Designing a minibinder for a DUF1330 domain-containing protein

The target is a DUF1330 domain-containing protein from Myxococcota.

Target sequence: MRRMTIVRLVGLQVTDESSYAEYRRLMAPLLEREGGSFGVDVRVSEVLRPSGKRINRLFTLEFPDEAALDRFFGDEAYRAIREAHFAPAVVETHILGVLTATP

The site is a set of largely hydrophobic strands, including Gly39 to Val44 and Leu96 to Thr100, bordered by loops that carry charged residues such as Glu46 and Lys53.

Starting binder, 87 residues: EEYIKLNKEQFIALIKYLLKLFKNGKIKKISKDVIELLEANAKALLKGKEAKKAVDLIEEIKENPDENTSKKYIKILEKILKELKKQ

Predicted complex (target, then binder):
């Protein structure tokens, strides 16, 4: 089976920085286990057009294939960490685009 | 028509990341939403005649996505990067 890299460009509105930092700390080994990684990872100060979207963090999240992405997000340990630390810290989550090895 | 505004350094970081992915063969295609984000920020951050050329190339990609290769993406991204660094 051929591996097909998938990258998501994600925007978040983070309102609790310490809870979000704990989320990132706890999720990191689970992400790494699936071969995932963050790429560009920046703070955003402004959205130029009125969109209803609030975004103050922008990052890319890279997986070696869709199966790895599915395992990561479907993992019970990850979902518990997300519920405990991500959900209270992040009021908006946006998938802004996808980058793939396949045309 | 919705997009996020990046400052110059943030946009440079995104461009460099995309270039790395295309040059390493990890990606061959980006979604229309990412193309639109590139266009919006190029329009906001680039100045002058070379900026117009970069934007025109992005518009061509938006209209003909299936005709684009990694080579075309690399060319456009490098042009945007070069122009941003002049400013």

Every structure and effect described here is computed rather than measured. All changes are in the binder, and each candidate is compared with the template, the best design up to that point.

1. What does Y17F do? Tyr17, in the binder's first helix, rests against target Val7, Gly39, Val40 and Thr60, and hydrogen-bonds to Thr60 and Glu62. The candidate is predicted to bind far more weakly, and its placement is uncertain. Phenylalanine keeps the ring but lacks the hydroxyl, so that polar group probably matters.

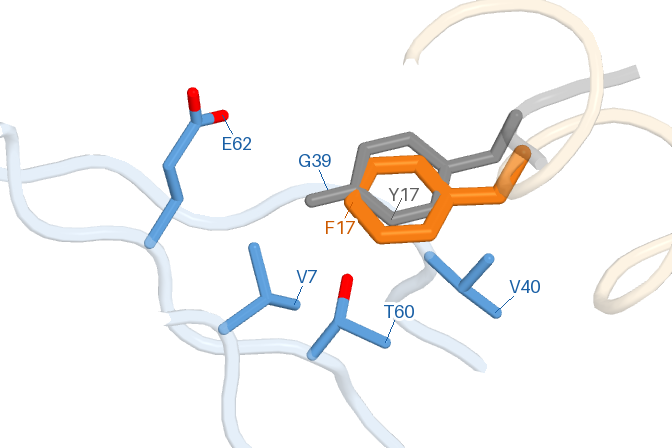
Y17F beside target Val7, Gly39, Val40, Thr60 and Glu62, with the old side chain gray, the new one orange and target residues blue. The close-ups each come from a single predicted structure, whose polar contacts are dashed; some don't hold up in repeat predictions, and the text doesn't count them.

2. How does K29G fare? Binder Lys29, in a strand, makes a backbone hydrogen bond with target Thr100 and touches Pro103. Predicted affinity is lower, with no reliable bound structure. Glycine can still form backbone bonds, but it offers Pro103 no side chain and may loosen the strand.

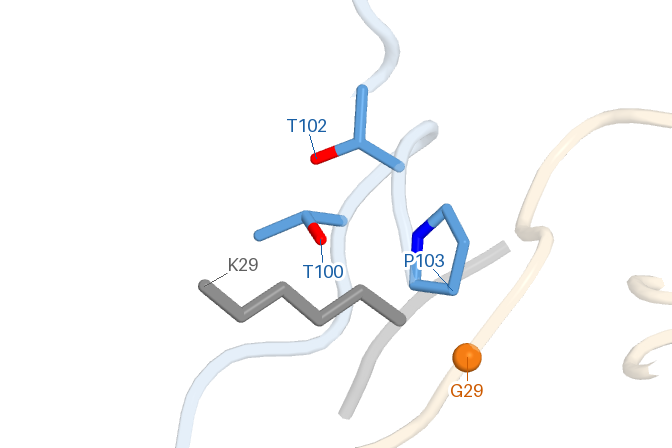
K29G with target Thr100, Thr102 and Pro103.

3. What follows from L14P? Leu14 lies in the binder's first helix and only grazes target Val40. This candidate is predicted to bind more weakly and cannot be placed with confidence. Proline lacks the amide hydrogen a helix needs, so it probably distorts the helix that carries Tyr17.

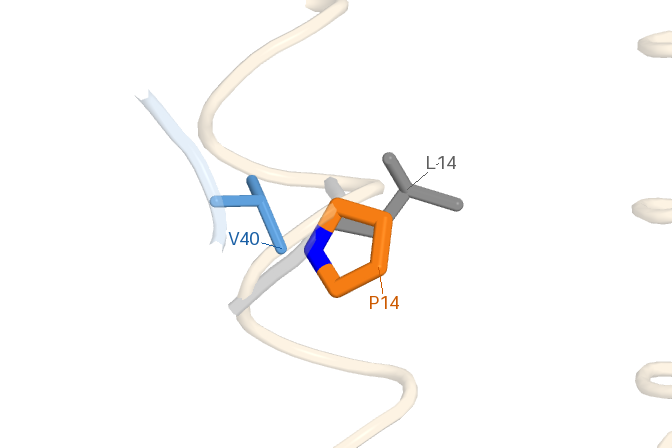
L14P next to target Val40.

4. What is the effect of I4M? Ile4, in the binder's N-terminal loop, contacts target Ile55 and Leu96. Predicted affinity is much lower, and no dependable arrangement emerges. Methionine is also hydrophobic, but its longer, unbranched chain may fit this spot poorly.

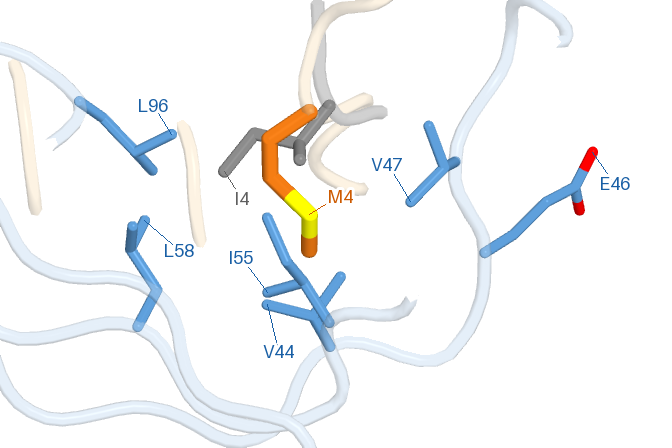
I4M, laid onto the template's pose, among target Val44, Ile55, Leu58 and Leu96.

5. What happens with L6F+A13Y+S31W? Binder Leu6 touches target Leu58, binder Ala13 skims Val40, and binder Ser31 hydrogen-bonds to the backbone of Val98. The combination is predicted to bind far more weakly, with its position unresolved. Three larger, aromatic side chains could crowd the interface, though none can be singled out.

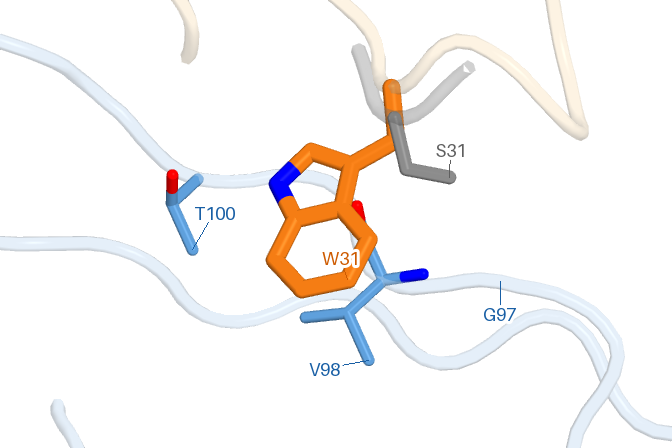
S31W beside target Gly97, Val98 and Thr100.

6. How about E2M+K28H? Binder Glu2 touches target Ser51 and forms a salt bridge with Lys53. Binder Lys28 pairs its backbone with target Thr100, touches Ala101 and lies near the like charge of Arg2. Predicted affinity is lower, and the modelled complex is unreliable. Losing the salt bridge may contribute, but the two changes cannot be separated.

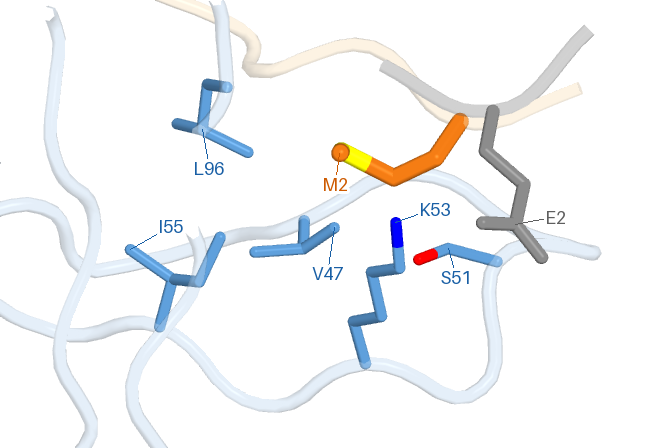
E2M with target Val47, Ser51, Lys53, Ile55 and Leu96.

7. What does I27N bring? Ile27, just before the binder's strand, lies against target Leu99 and Thr100. The candidate is predicted to bind more weakly, without a well-defined position. A polar amide is probably a poor partner for the hydrocarbon side chain of Leu99.

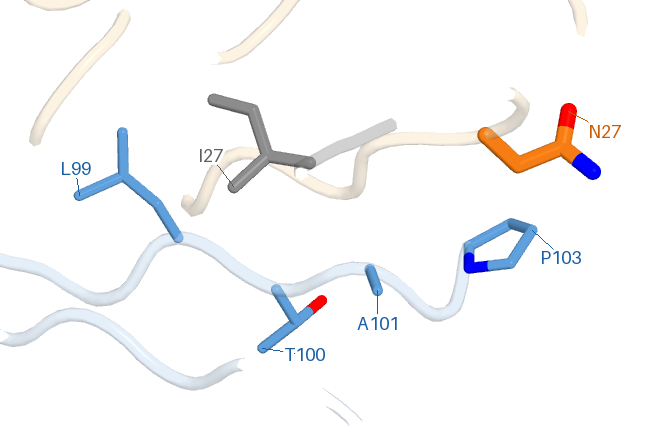
I27N, laid onto the template's pose, near target Leu99, Thr100, Ala101 and Pro103.

8. And I27Y, at the same position? Tyrosine replaces the binder isoleucine that meets target Leu99 and Thr100. Predicted affinity is again lower, and the placement is doubtful. Since a smaller polar residue and a large aromatic one both lose ground, shape seems to matter here as well as hydrophobicity.

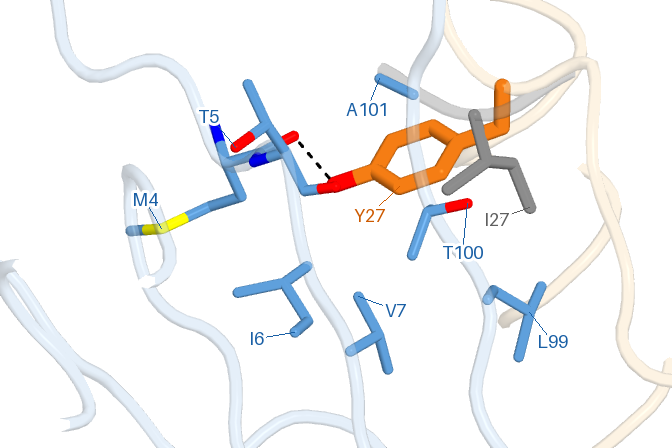
I27Y near target Thr5, Val7, Leu99 and Thr100.

9. What comes of Y17M+I27L+A40G? Binder Tyr17 hydrogen-bonds to target Thr60 and Glu62, and binder Ile27 contacts Leu99 and Thr100. Ala40, in the binder's second helix, has no consistent target contact. This candidate is predicted to bind much more weakly, with no trustworthy pose. Losing the tyrosine's ring and hydroxyl is a plausible cause, though the other changes may add to it.

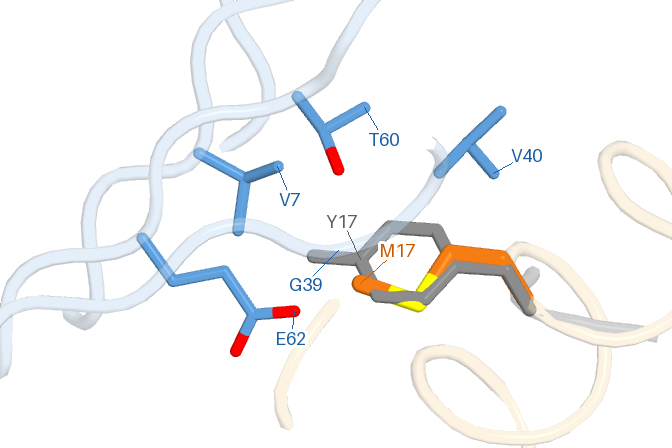
Y17M among target Val7, Gly39, Val40, Thr60 and Glu62.

10. Where does E2Q+Y17F+I27L lead? It alters the binder residues that form the salt bridge to target Lys53, the hydrogen bonds to Thr60 and Glu62, and a contact with Leu99. Predicted affinity is far lower, and the binder's location is unclear. Y17F alone produces a large drop, so little can be learned about its companions. The starting design remains the template.

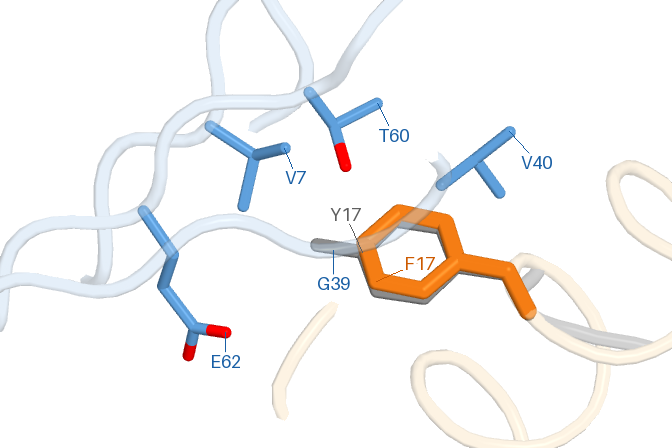
Y17F with target Val7, Gly39, Val40, Thr60 and Glu62.

11. What does I4V do? It removes one carbon from binder Ile4, which touches target Ile55 and Leu96. The candidate is predicted to bind far more tightly and becomes the template. Val4 contacts target Val44, Ile55 and Leu58. Binder Tyr3 gains a backbone hydrogen bond with target Leu48, Lys5 a salt bridge with target Glu46, and Lys26 a contact with target Thr5. Together with I4M, this suggests that a compact, branched side chain lets the loop settle against the target.

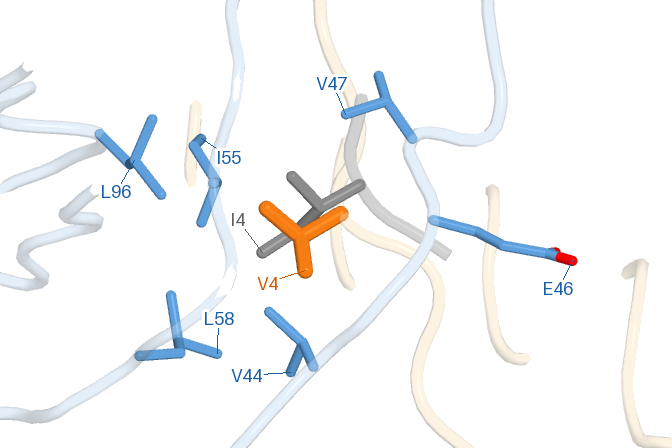
I4V among target Val44, Ile55, Leu58 and Leu96.

12. How does E2N fare? In this template, binder Glu2 touches target Val47, Ser51 and Lys53 and hydrogen-bonds to Ser51. Predicted affinity is higher, and the change is carried forward. Asn2 is modelled against target Leu96 instead. That shift does not clearly explain the gain, but a negative charge appears unnecessary here.

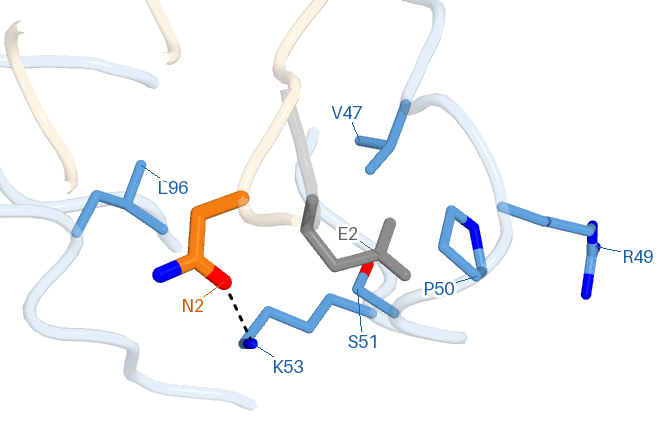
E2N with target Val47, Ser51, Lys53 and Leu96.

13. What is the effect of A13V+L21K? Both sit in the binder's first helix, Ala13 just brushing target Val40 and Leu21 lightly touching Val7, Glu62 and Leu99. Predicted affinity is essentially unchanged, so the template stays. Val13 now contacts target Val40 and Val42, and Lys21 forms a salt bridge with Glu62. The cost of shielding a charge from water may offset these additions.

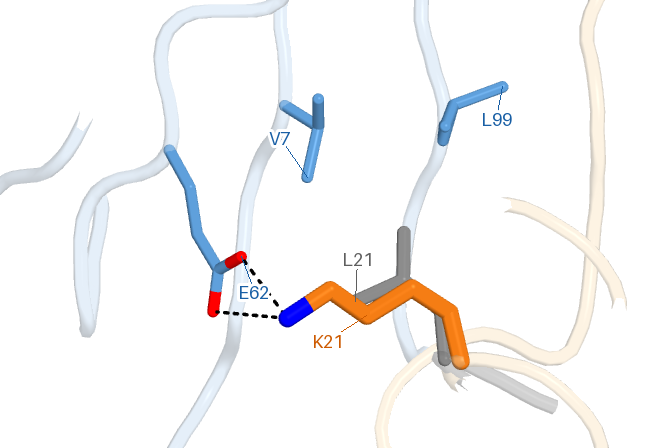
L21K beside target Val7, Glu62 and Leu99.

14. What happens with Q10D+S31D? Binder Gln10 touches target Val42 and hydrogen-bonds to the backbone of Arg43, while binder Ser31 contacts Val98 and bonds to its backbone. The pair is predicted to bind more weakly. Asp31 keeps the Val98 bonds and adds a Gly97 contact, but Asp10 loses the Arg43 bond. Binder Leu6 gains target Leu58 as binder Leu18 loses Leu99. The missing bond, or two new charges beside hydrophobic strands, could be responsible.

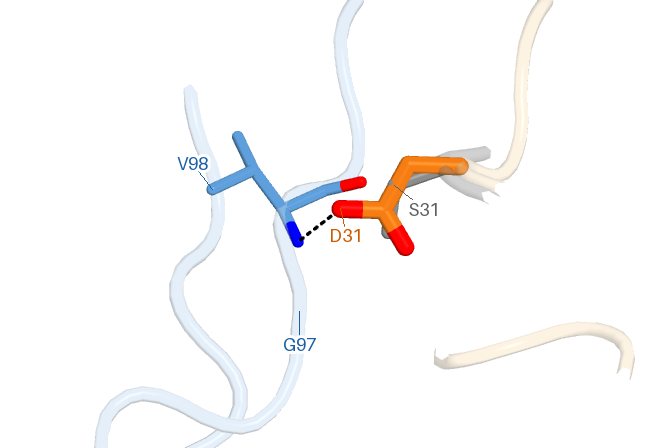
S31D next to target Gly97 and Val98.

15. What about I27V+K28R+A40G? Binder Ile27 meets target Leu99 and Thr100, binder Lys28 pairs with the Thr100 backbone and touches Ala101, and binder Ala40 makes no lasting contact. Predicted affinity is lower. Val27 and Arg28 keep the same partners, and Arg28 adds a hydrogen bond to the Ala101 backbone, so the contacts do not explain the decline. Valine may fill less space, or glycine may destabilize the second helix.

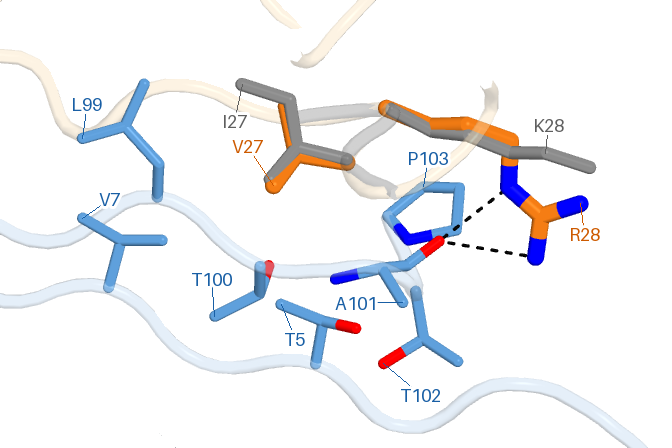
I27V+K28R near target Leu99, Thr100, Ala101 and Pro103.

16. How does A13E+K28R+I30M compare? Binder Ala13 grazes target Val40, Lys28 meets target Thr100 and Ala101, and Ile30 rests on target Leu99. This candidate is predicted to bind more tightly and becomes the template. Glu13 sits against Val40, Arg28 also reaches Pro103, and Met30 keeps Leu99, although binder Ser31 loses its packing against Val98. Longer side chains may cover more surface, but no single change earns the credit, and K28R also appears in the preceding candidate.

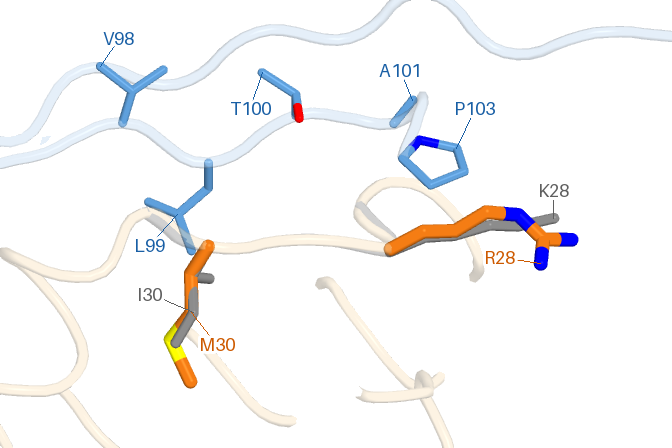
K28R+I30M along target Val98, Leu99, Thr100, Ala101 and Pro103.

17. What does K5A do? Binder Lys5 touches target Glu46 and Leu48, making both a salt bridge and a backbone hydrogen bond with Glu46. Predicted affinity is lower, so lysine stays. Ala5 keeps only the Leu48 contact, and binder Asn2 and Tyr3 lose hydrogen bonds to target Ser51 and Leu48. Farther away, binder Leu18 loses target Leu99 while Ser31 and Val34 gain contacts. The lysine probably helps hold the whole N-terminal loop in place.

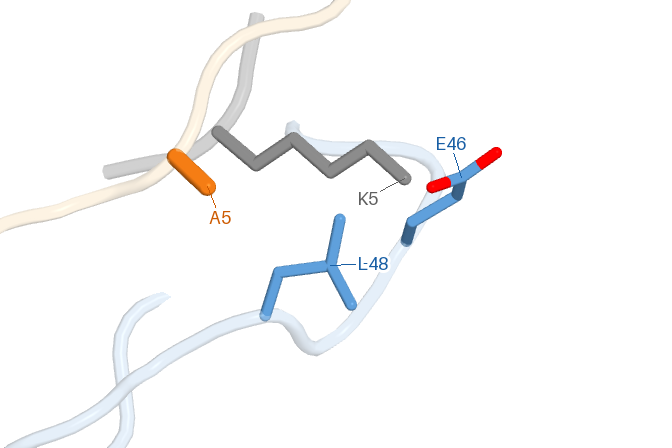
K5A beside target Glu46 and Leu48.

18. What comes of L18I+N24S? In the binder's first helix, Leu18 contacts target Leu99, and Asn24 has no regular partner. The candidate is predicted to bind more tightly, and both changes are kept. Ile18 stays on Leu99, and Ser24 just reaches target Arg3. Binder Ser31 and Val34 gain contacts with target Val98, and Val34 also with Leu99. Meanwhile, binder Val4 loses target Leu58, and Tyr17 loses its hydrogen bond to Thr60. The binder may sit more snugly on the Val98 strand, through either change or both.

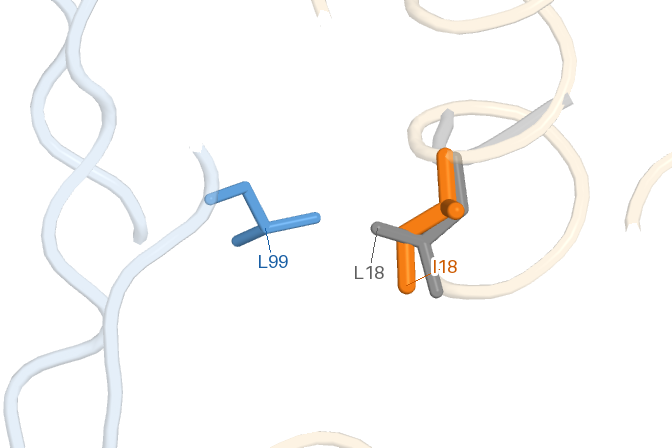
L18I against target Leu99.

The best design overall carries E2N+I4V+A13E+L18I+N24S+K28R+I30M. It is predicted to bind far more tightly than the starting binder, and its interface is modelled with confidence.

Final sequence: ENYVKLNKEQFIELIKYILKLFKSGKIRKMSKDVIELLEANAKALLKGKEAKKAVDLIEEIKENPDENTSKKYIKILEKILKELKKQ

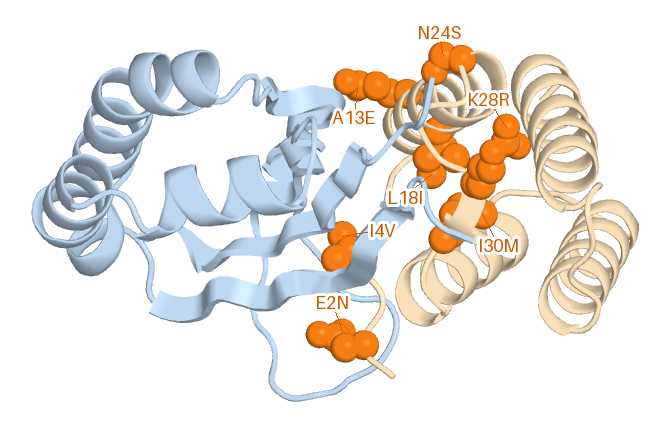
The final complex, with the target pale blue, the binder pale orange and side chains that differ from the start shown as orange spheres.

What does this target want from a binder? Along the binder's N-terminal loop, the predictions favor a compact valine at position 4 against target Val44 and Ile55, and lysine at 5 opposite Glu46. Binder Tyr3 pairs with the Leu48 backbone. Neutral asparagine suits position 2, which in the final model hydrogen-bonds to target Ser51.

In the first helix, they favor tyrosine at 17, with its ring against target Val7 and Val40 and its hydroxyl reaching Glu62, which also forms a salt bridge with binder Lys26. Glutamine at 10 reaches the target's Arg43 backbone. Around target Leu99, they favor nonaromatic hydrophobic side chains: isoleucine at 18 and 27, methionine at 30 and valine at 34. Binder residues 28, 29 and 31 pair their backbones with target Thr100 and Val98. The support for Ile18 and Met30 comes only from combined changes.

The predictions argue against removing the hydroxyl at 17, methionine at 4, alanine at 5, proline at 14, asparagine or tyrosine at 27, and glycine at 29. They also disfavor, as groups, added aromatic bulk at 6, 13 and 31 and aspartates at 10 and 31.